# Antibody Fv substitutions against the bacterial TnpV protein

TnpV, the target: MNQYGRFAEQSWQTLAPARYAALEDPNHFFSTLGQEAQTRVVWLAEQMQGPDPTGETYWEKVGRLNAIRMQSEEIVRAEMLTPEPETTEEEDDENAGFDPQTSSILQLLMETHHAIHDKTGLIEDQ

Starting Fv, numbered sequentially along each chain: VH: QVQLVQSGAEVRKPGASVKVSCKASGDTKGFLRASWVRQAPGQGLEWMGSILIVVDIPAYAQKFQGRVTITADESTSTAYMELSSLRSEDTAIYYCARVVGGYLGLASWGKGTLVTVSS VL: DIQMTQSPSTLSASIGDRVTITCRASEGIGGNVAWYQQKPGKAPKLLIYKASLLASGAPSRFSGSGSGTDFTLTISSLQPDDFATYYCQQTYDDTSTFGGGTKLEIK

Here is the predicted structure of the unmutated complex.
């Protein structure tokens, strides 16, 4: 399982735990999804790369290509690897304070969902 | 929830062009790709193209290549589809749709824009 | 463009029947298929994505299966609300072609 498959699995465990639990073969699902995502990242980065600027140095090109790859990865994480958040009935209830750790985890998930749109997910073990 | 609001019905003569807009409102942070799908009277769904909004990269069905232009304005969360050299066969409802939660499934659809091409 | 061949084009069934609709891709697309329901005068509604995952708000009597080139949509016990037209769509690449549709009619 590659980095994209691991990211997707963590995102599902965090944002879509019921759909995660319903998967028949999660290892195969996320390994396949990770391979598809890697292919998509490379392809999208190539579409974004246009011609080299005139006078570009070696290190300037390395920096530009890295930035393009990072943007491609951000797009693929958002489009392919981040599920819709699930709503639980405990979230519909006013927080009665009987499970503050669960409430804190749900709050963190919503903040992490926002961070995933802007950068690598903060809930990854990376 | 995201709502997709499309521009109003259009009437055109053969040979003209039409431009349809699709504005996302509500929770728009997941509006990464806008897709355009049309349906002629009594016919099936026909994918026309899409645009990956943040990087301005369109994709087009081969049938429409050269006649369709899909653009977007990220600052207003609005996508546009322009179809040129209109024919009577282009009379259809034009839907915009977006992917929600990935995997390129079209979970949110606009109500459609009727485009009528008649002489 | 990847072609999606959907069959049958029309299907007659009775309430309570188990219904199966098929879709074949012109090349291998993994599990990258979505299924839609459309009623007259309305926009399509997503039912299934990634071949087998139930979309939010779709009834649990709908299920999808398949991988590679052959895919099915199954309705386990047909209800009155299920008489509609159904479309498959490949979601493998950017040229996301639809199948020709299956009109499900009351017998």

The structures here are computed rather than measured, so read every effect on binding as a prediction.

## Glutamine in place of heavy Leu52, glutamate in place of light Asp94

Predicted affinity rises, making this candidate the current lead. In CDR-H2, heavy Leu52 lies against the target's Leu44 and Ile75. Glutamine gives up Leu44, keeps Ile75 and hydrogen-bonds to target Glu79, so it seems to suit a spot where hydrophobic surface meets charge. In CDR-L3, the longer light Glu94 preserves the salt bridge to target Arg40 and the contact with Trp43, and now also rests against Arg40. Either substitution could supply the gain.

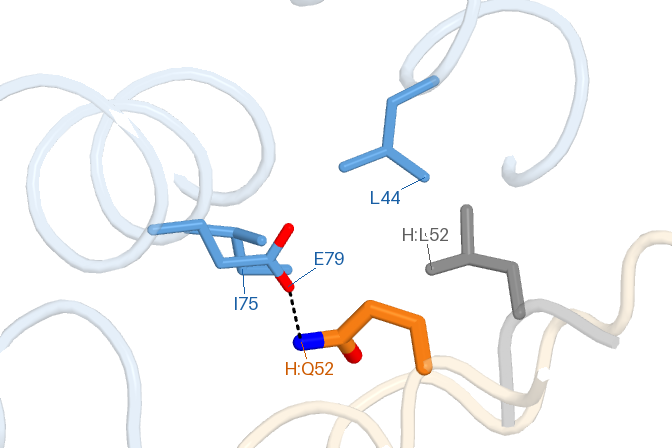
Glutamine in place of heavy Leu52 near target Leu44, Ile75 and Glu79, with the old side chain gray, the new one orange and target residues blue. Dashes in these pictures mark polar contacts in a single prediction; the description keeps to bonds found in a majority of the models.

## Glycine in place of light Lys50, aspartate in place of light Leu53

The modelled interaction gets much weaker, and no reliable pose emerges. In the current lead, these CDR-L2 residues both touch target Phe29, while Lys50 pairs with target Glu36 and Leu53 covers target Trp12. Removing a salt bridge and putting a charge beside aromatic rings are both plausible causes.

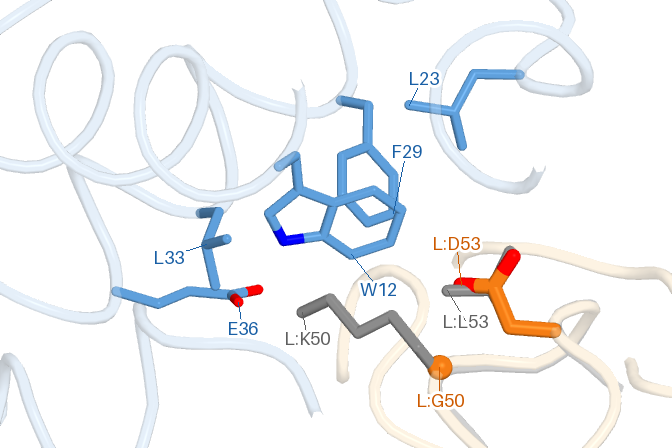
Glycine in place of light Lys50 and aspartate in place of light Leu53, overlaid on the earlier pose near target Trp12, Phe29 and Glu36.

## Isoleucine in place of heavy Thr28, lysine in place of heavy Arg33

By the model, this candidate is less likely to bind. Heavy position 28, in CDR-H1, makes no lasting contact with either side chain. Heavy Arg33 forms a salt bridge to target Glu79, which lysine loses while remaining near the like charge of target Arg40. Arginine's reach and broad charged tip probably matter more than positive charge alone.

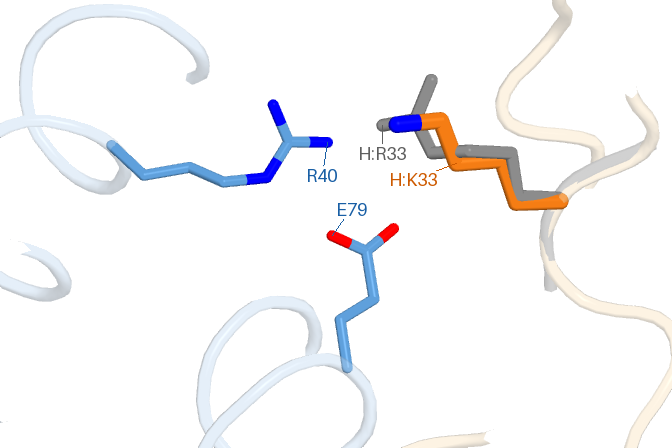
Lysine in place of heavy Arg33 near target Arg40 and Glu79, with the old binder overlaid on the new pose.

## Isoleucine in place of heavy Leu32, tryptophan in place of heavy Ile57 and Tyr103

Predicted affinity falls sharply. Heavy Ile32 still meets target Ala78 and Glu79, and heavy Trp57 still meets target Gln47 and Met48. In CDR-H3, however, Trp103 leaves the tyrosine's partner, target Trp12, for Met80 and a backbone hydrogen bond with Glu79. Heavy Val55 also loses target Ile75. The larger rings may push the binder out of register, though no single substitution can be blamed.

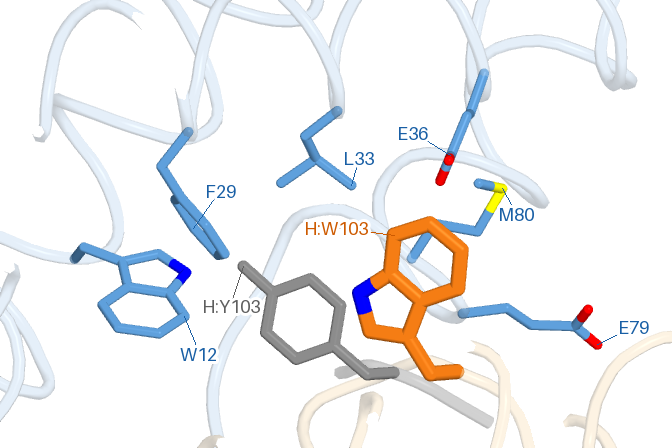
Tryptophan in place of heavy Tyr103, with target residues including Trp12, Glu79 and Met80.

## Tyrosine in place of heavy Lys29, isoleucine in place of heavy Phe31

The modelled interaction gets weaker. Neither original CDR-H1 residue holds the target steadily. Tyrosine reaches target Met110 and His113, outside the main site, while isoleucine finds no stable partner. The contacts don't explain the drop, although replacing Phe31 might disturb the loop's own shape.

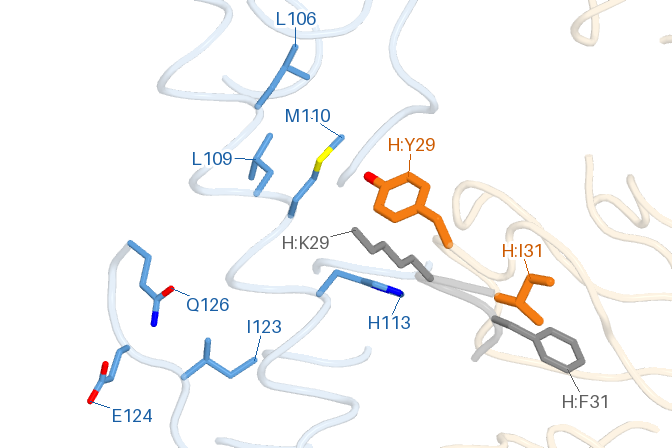
Tyrosine in place of heavy Lys29 and isoleucine in place of heavy Phe31, with target residues including Met110 and His113.

## Methionine in place of heavy Lys29, glycine in place of light Leu53

This pair lowers predicted affinity. Heavy Met29, like the lysine, has no consistent partner. Light Gly53 gives up the leucine's contact with target Trp12 and Phe29, and leaving those rings uncovered is the likelier cost.

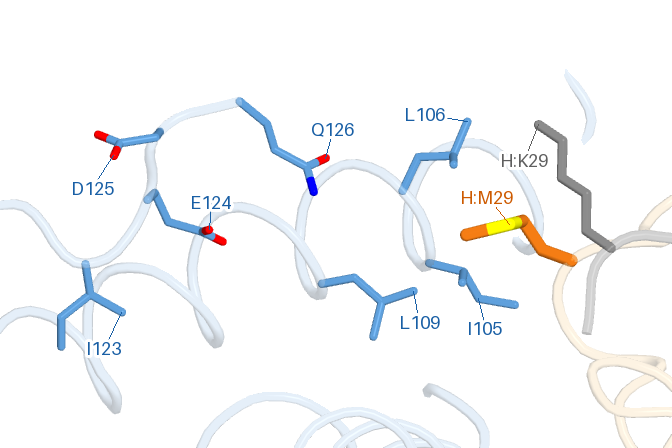
Methionine in place of heavy Lys29, with target residues including Ile105, Leu106 and Leu109.

## Arginine in place of heavy Gly101, phenylalanine in place of light Leu53

The modelled interaction gets stronger, and this candidate becomes the current lead. In CDR-H3, Gly101 only grazes the target loop from Thr82 to Glu84, whereas arginine settles against target Ala78. Light Phe53 keeps target Trp12 and trades Phe29 for Arg19, and a flat ring is a good general match for both tryptophan and arginine. The pose adjusts, bringing heavy Ile57 onto target Trp43. The two substitutions' contributions can't be separated here.

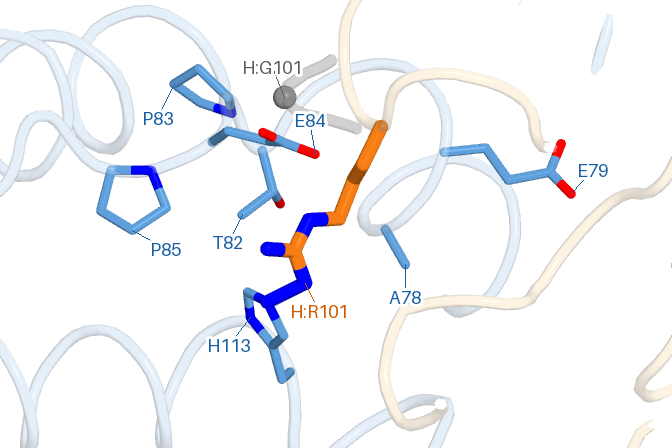
Arginine in place of heavy Gly101, with target Ala78, Glu79 and the loop from Thr82 to Pro85.

## Arginine in place of heavy Ile57, phenylalanine in place of heavy Arg101

The candidate is far less likely to bind, by the model, which cannot place it with confidence. In the current lead, heavy Ile57 sits on a largely hydrophobic helix face formed by target Trp43, Leu44, Gln47 and Met48, where a long charged side chain probably fits poorly. A rigid ring at heavy 101 might also crowd target Ala78.

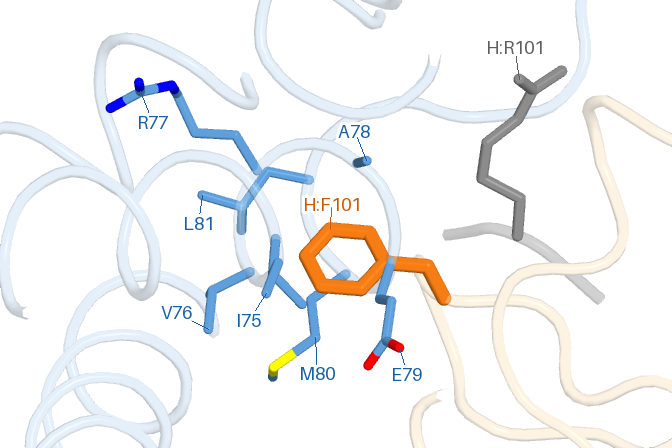
Phenylalanine in place of heavy Arg101, overlaid on the earlier pose beside target Ile75 through Leu81.

## Arginine in place of heavy Gly30, valine in place of heavy Ile57, asparagine in place of light Gly30

Predicted affinity rises, and all three substitutions carry forward in the current lead. Heavy Arg30 forms a salt bridge with target Glu84 where glycine had no steady contact. In CDR-L1, Gly30 only brushes target Glu36, but asparagine hydrogen-bonds to it and leans on target Thr32. Heavy Val57 releases target Met48 while holding Trp43, Leu44 and Gln47. Heavy Arg101 also gains contact with target Glu79 and Thr82, hydrogen-bonding to the latter's backbone. New polar partners for the glutamates may help, but the credit belongs to the set.

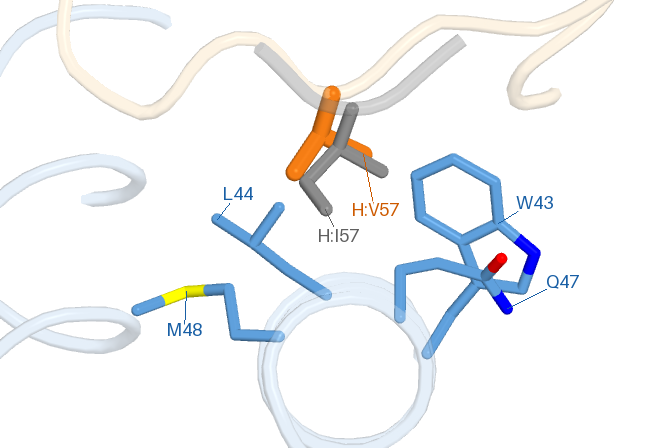
Valine in place of heavy Ile57 beside target Trp43, Leu44, Gln47 and Met48.

## Arginine in place of heavy Lys29, aspartate in place of light Tyr49, phenylalanine in place of light Leu54

The modelled interaction weakens greatly. Light Tyr49, a framework residue, lies against target Arg19 and hydrogen-bonds to it. Aspartate does neither despite its complementary charge, perhaps because it is too short. Light position 54 loses its backbone hydrogen bond to Arg19, and CDR-H3 loses contacts with target Glu79 and Trp12. Heavy Arg29 picks up target His113, which apparently cannot compensate.

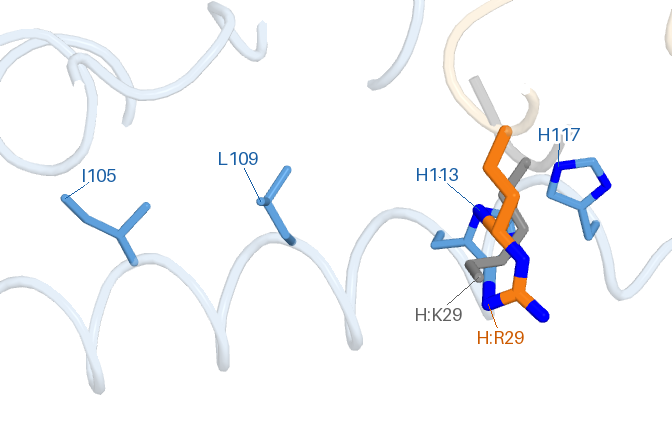
Arginine in place of heavy Lys29, with target Ile105, Leu109, His113 and His117.

## Threonine in place of heavy Leu104, glutamate in place of light Asn32

Here predicted affinity drops steeply. Light Asn32, in CDR-L1, hydrogen-bonds to target Glu36, and glutamate replaces that bond with two neighboring negative charges. Heavy Leu104 only skims target Glu79, and threonine has no steady contact. Repulsion is the more obvious explanation, though heavy Arg33 and Arg101 also lose some contact with Glu79 as the pose moves.

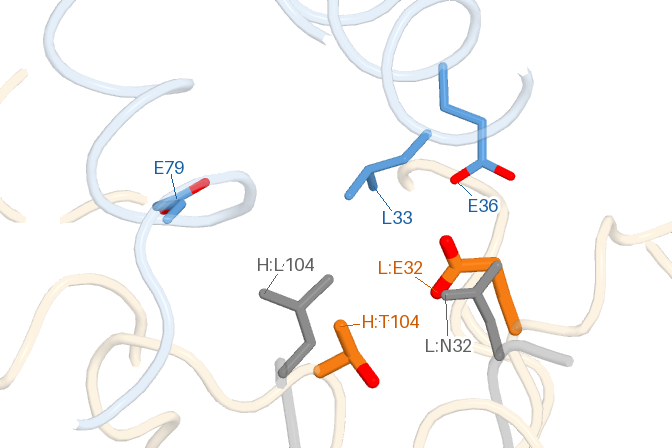
Glutamate in place of light Asn32 and threonine in place of heavy Leu104, with target Leu33, Glu36 and Glu79.

## Aspartate in place of heavy Gly102, leucine in place of light Asn32, glycine in place of light Tyr49

Binding becomes much less likely, by the model. Heavy Asp102 gains a salt bridge to target Arg19 and touches Pro83, but loses the glycine's backbone hydrogen bond with target Glu79. Light Leu32 has no polar group to offer target Glu36, and light Gly49 abandons Arg19. Neighboring CDR-H3 residues also loosen on target Thr82 and Glu84. The new charge pair seems a poor trade for these losses.

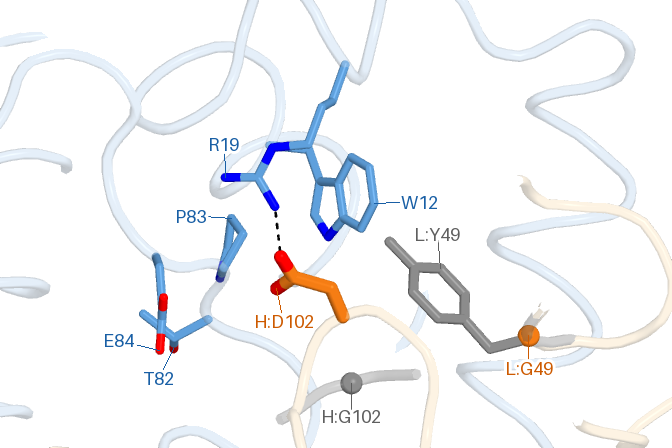
Aspartate in place of heavy Gly102 and glycine in place of light Tyr49 near target Arg19 and Pro83, with the old binder overlaid on the new pose.

## Asparagine in place of heavy Arg33, lysine in place of light Ser56

Predicted affinity falls a long way, and the binder adopts a different pose. Heavy Asn33 avoids the like charge of target Arg40, but offers target Glu79 only a hydrogen bond instead of a salt bridge and close packing. Light position 56, in CDR-L2, has no steady contact either way. Together with the earlier lysine result, this suggests that the Arg33 bridge helps set the binder's orientation.

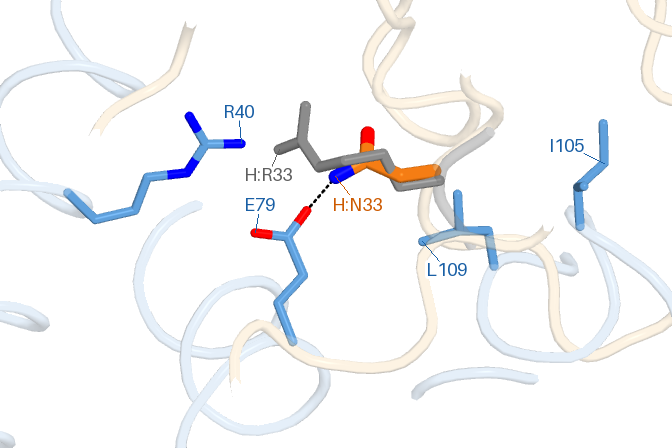
Asparagine in place of heavy Arg33 near target Arg40 and Glu79, with the old binder overlaid on the new pose.

## Tyrosine in place of heavy Arg30, proline in place of heavy Arg101, phenylalanine in place of light Leu54

The modelled interaction is about unchanged, so the current lead stays. Heavy Tyr30 loses the salt bridge to target Glu84. Heavy Pro101 sheds the arginine's side-chain contacts but keeps the backbone hydrogen bond with Glu84, so neither arginine looks essential. Light Phe54 retains its backbone bond to target Arg19 this time, which points suspicion for the earlier large drop toward its companion, light Asp49.

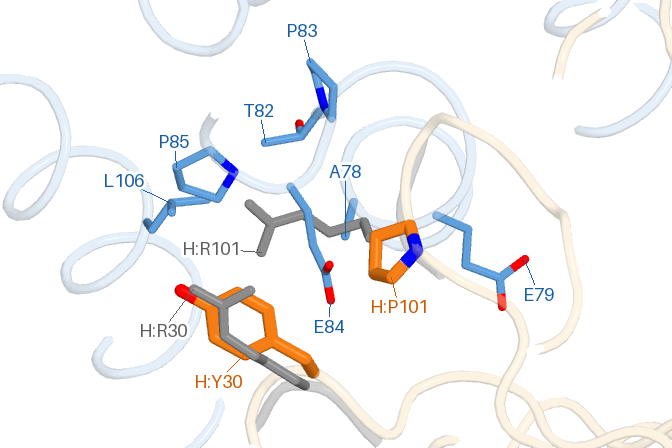
Proline in place of heavy Arg101 and tyrosine in place of heavy Arg30, with target residues including Thr82, Glu84 and Pro85.

## Serine in place of heavy Arg101, leucine in place of light Phe53

Predicted affinity holds roughly level, and neither substitution is kept. Heavy Ser101, like proline, preserves only the backbone hydrogen bond with target Glu84. Light Leu53 still covers target Trp12 and Leu23 but loses Arg19. New contacts from heavy Leu104 to target Met80 and from light Lys50 to target Phe29 may offset the losses.

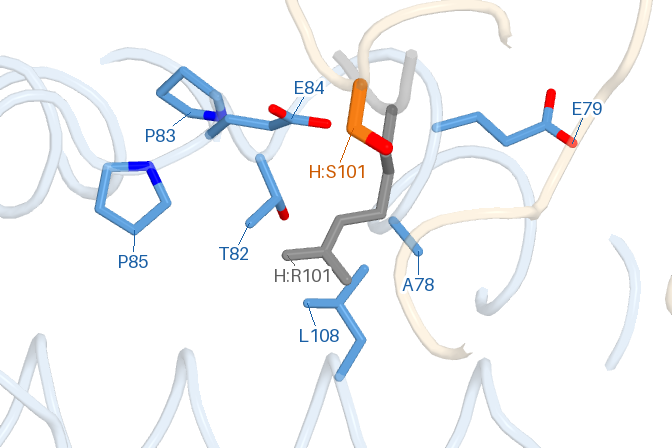
Serine in place of heavy Arg101, with target residues including Ala78, Thr82 and Glu84.

## The final design and what TnpV wants from a binder

The best design overall: VH: QVQLVQSGAEVRKPGASVKVSCKASGDTKRFLRASWVRQAPGQGLEWMGSIQIVVDVPAYAQKFQGRVTITADESTSTAYMELSSLRSEDTAIYYCARVVRGYLGLASWGKGTLVTVSS VL: DIQMTQSPSTLSASIGDRVTITCRASEGINGNVAWYQQKPGKAPKLLIYKASFLASGAPSRFSGSGSGTDFTLTISSLQPDDFATYYCQQTYDETSTFGGGTKLEIK

It carries heavy Arg30, Gln52, Val57 and Arg101 with light Asn30, Phe53 and Glu94. Its modelled interface is confident, and it is predicted to bind far better than the start.

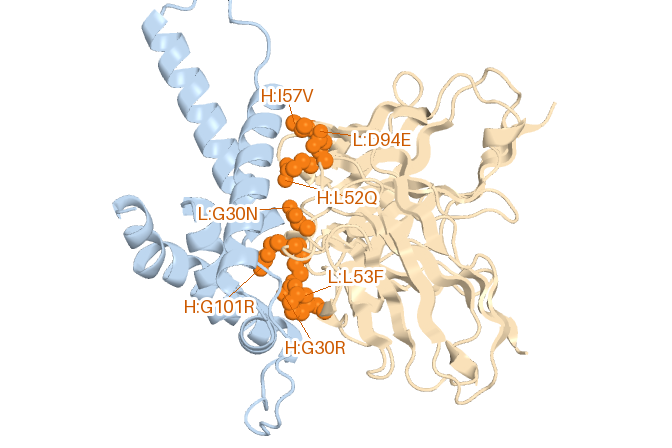
The final complex, with the target pale blue, the binder pale orange and side chains that differ from the start as orange spheres.

The predictions favor a binder that satisfies the target's glutamates. Target Glu79 takes a salt bridge from heavy Arg33, a hydrogen bond from heavy Gln52 and a backbone bond from heavy Gly102. Target Glu36 suits hydrogen-bond donors such as asparagine at light 30 and 32. At target Glu84, the backbone bond from heavy 101 survives with arginine, proline or serine, and the bridge from heavy Arg30 appears optional.

They also favor compact hydrophobic side chains at heavy 55 and 57, against the target patch running from Trp43 and Leu44 to Met48 and Ile75. Around target Trp12 and Arg19, the preference is for tyrosines at heavy 103 and light 49, with phenylalanine or leucine at light 53.

Most substitutions come in groups, so the cautions are inferences. The predictions argue against replacing heavy Arg33 or light Tyr49, putting bulk or charge at heavy 57, placing an acid or a nonpolar side chain at light 32, and using glycine or aspartate at light 53. Reaching from heavy 29 toward target His113 brings no predicted benefit in these candidates.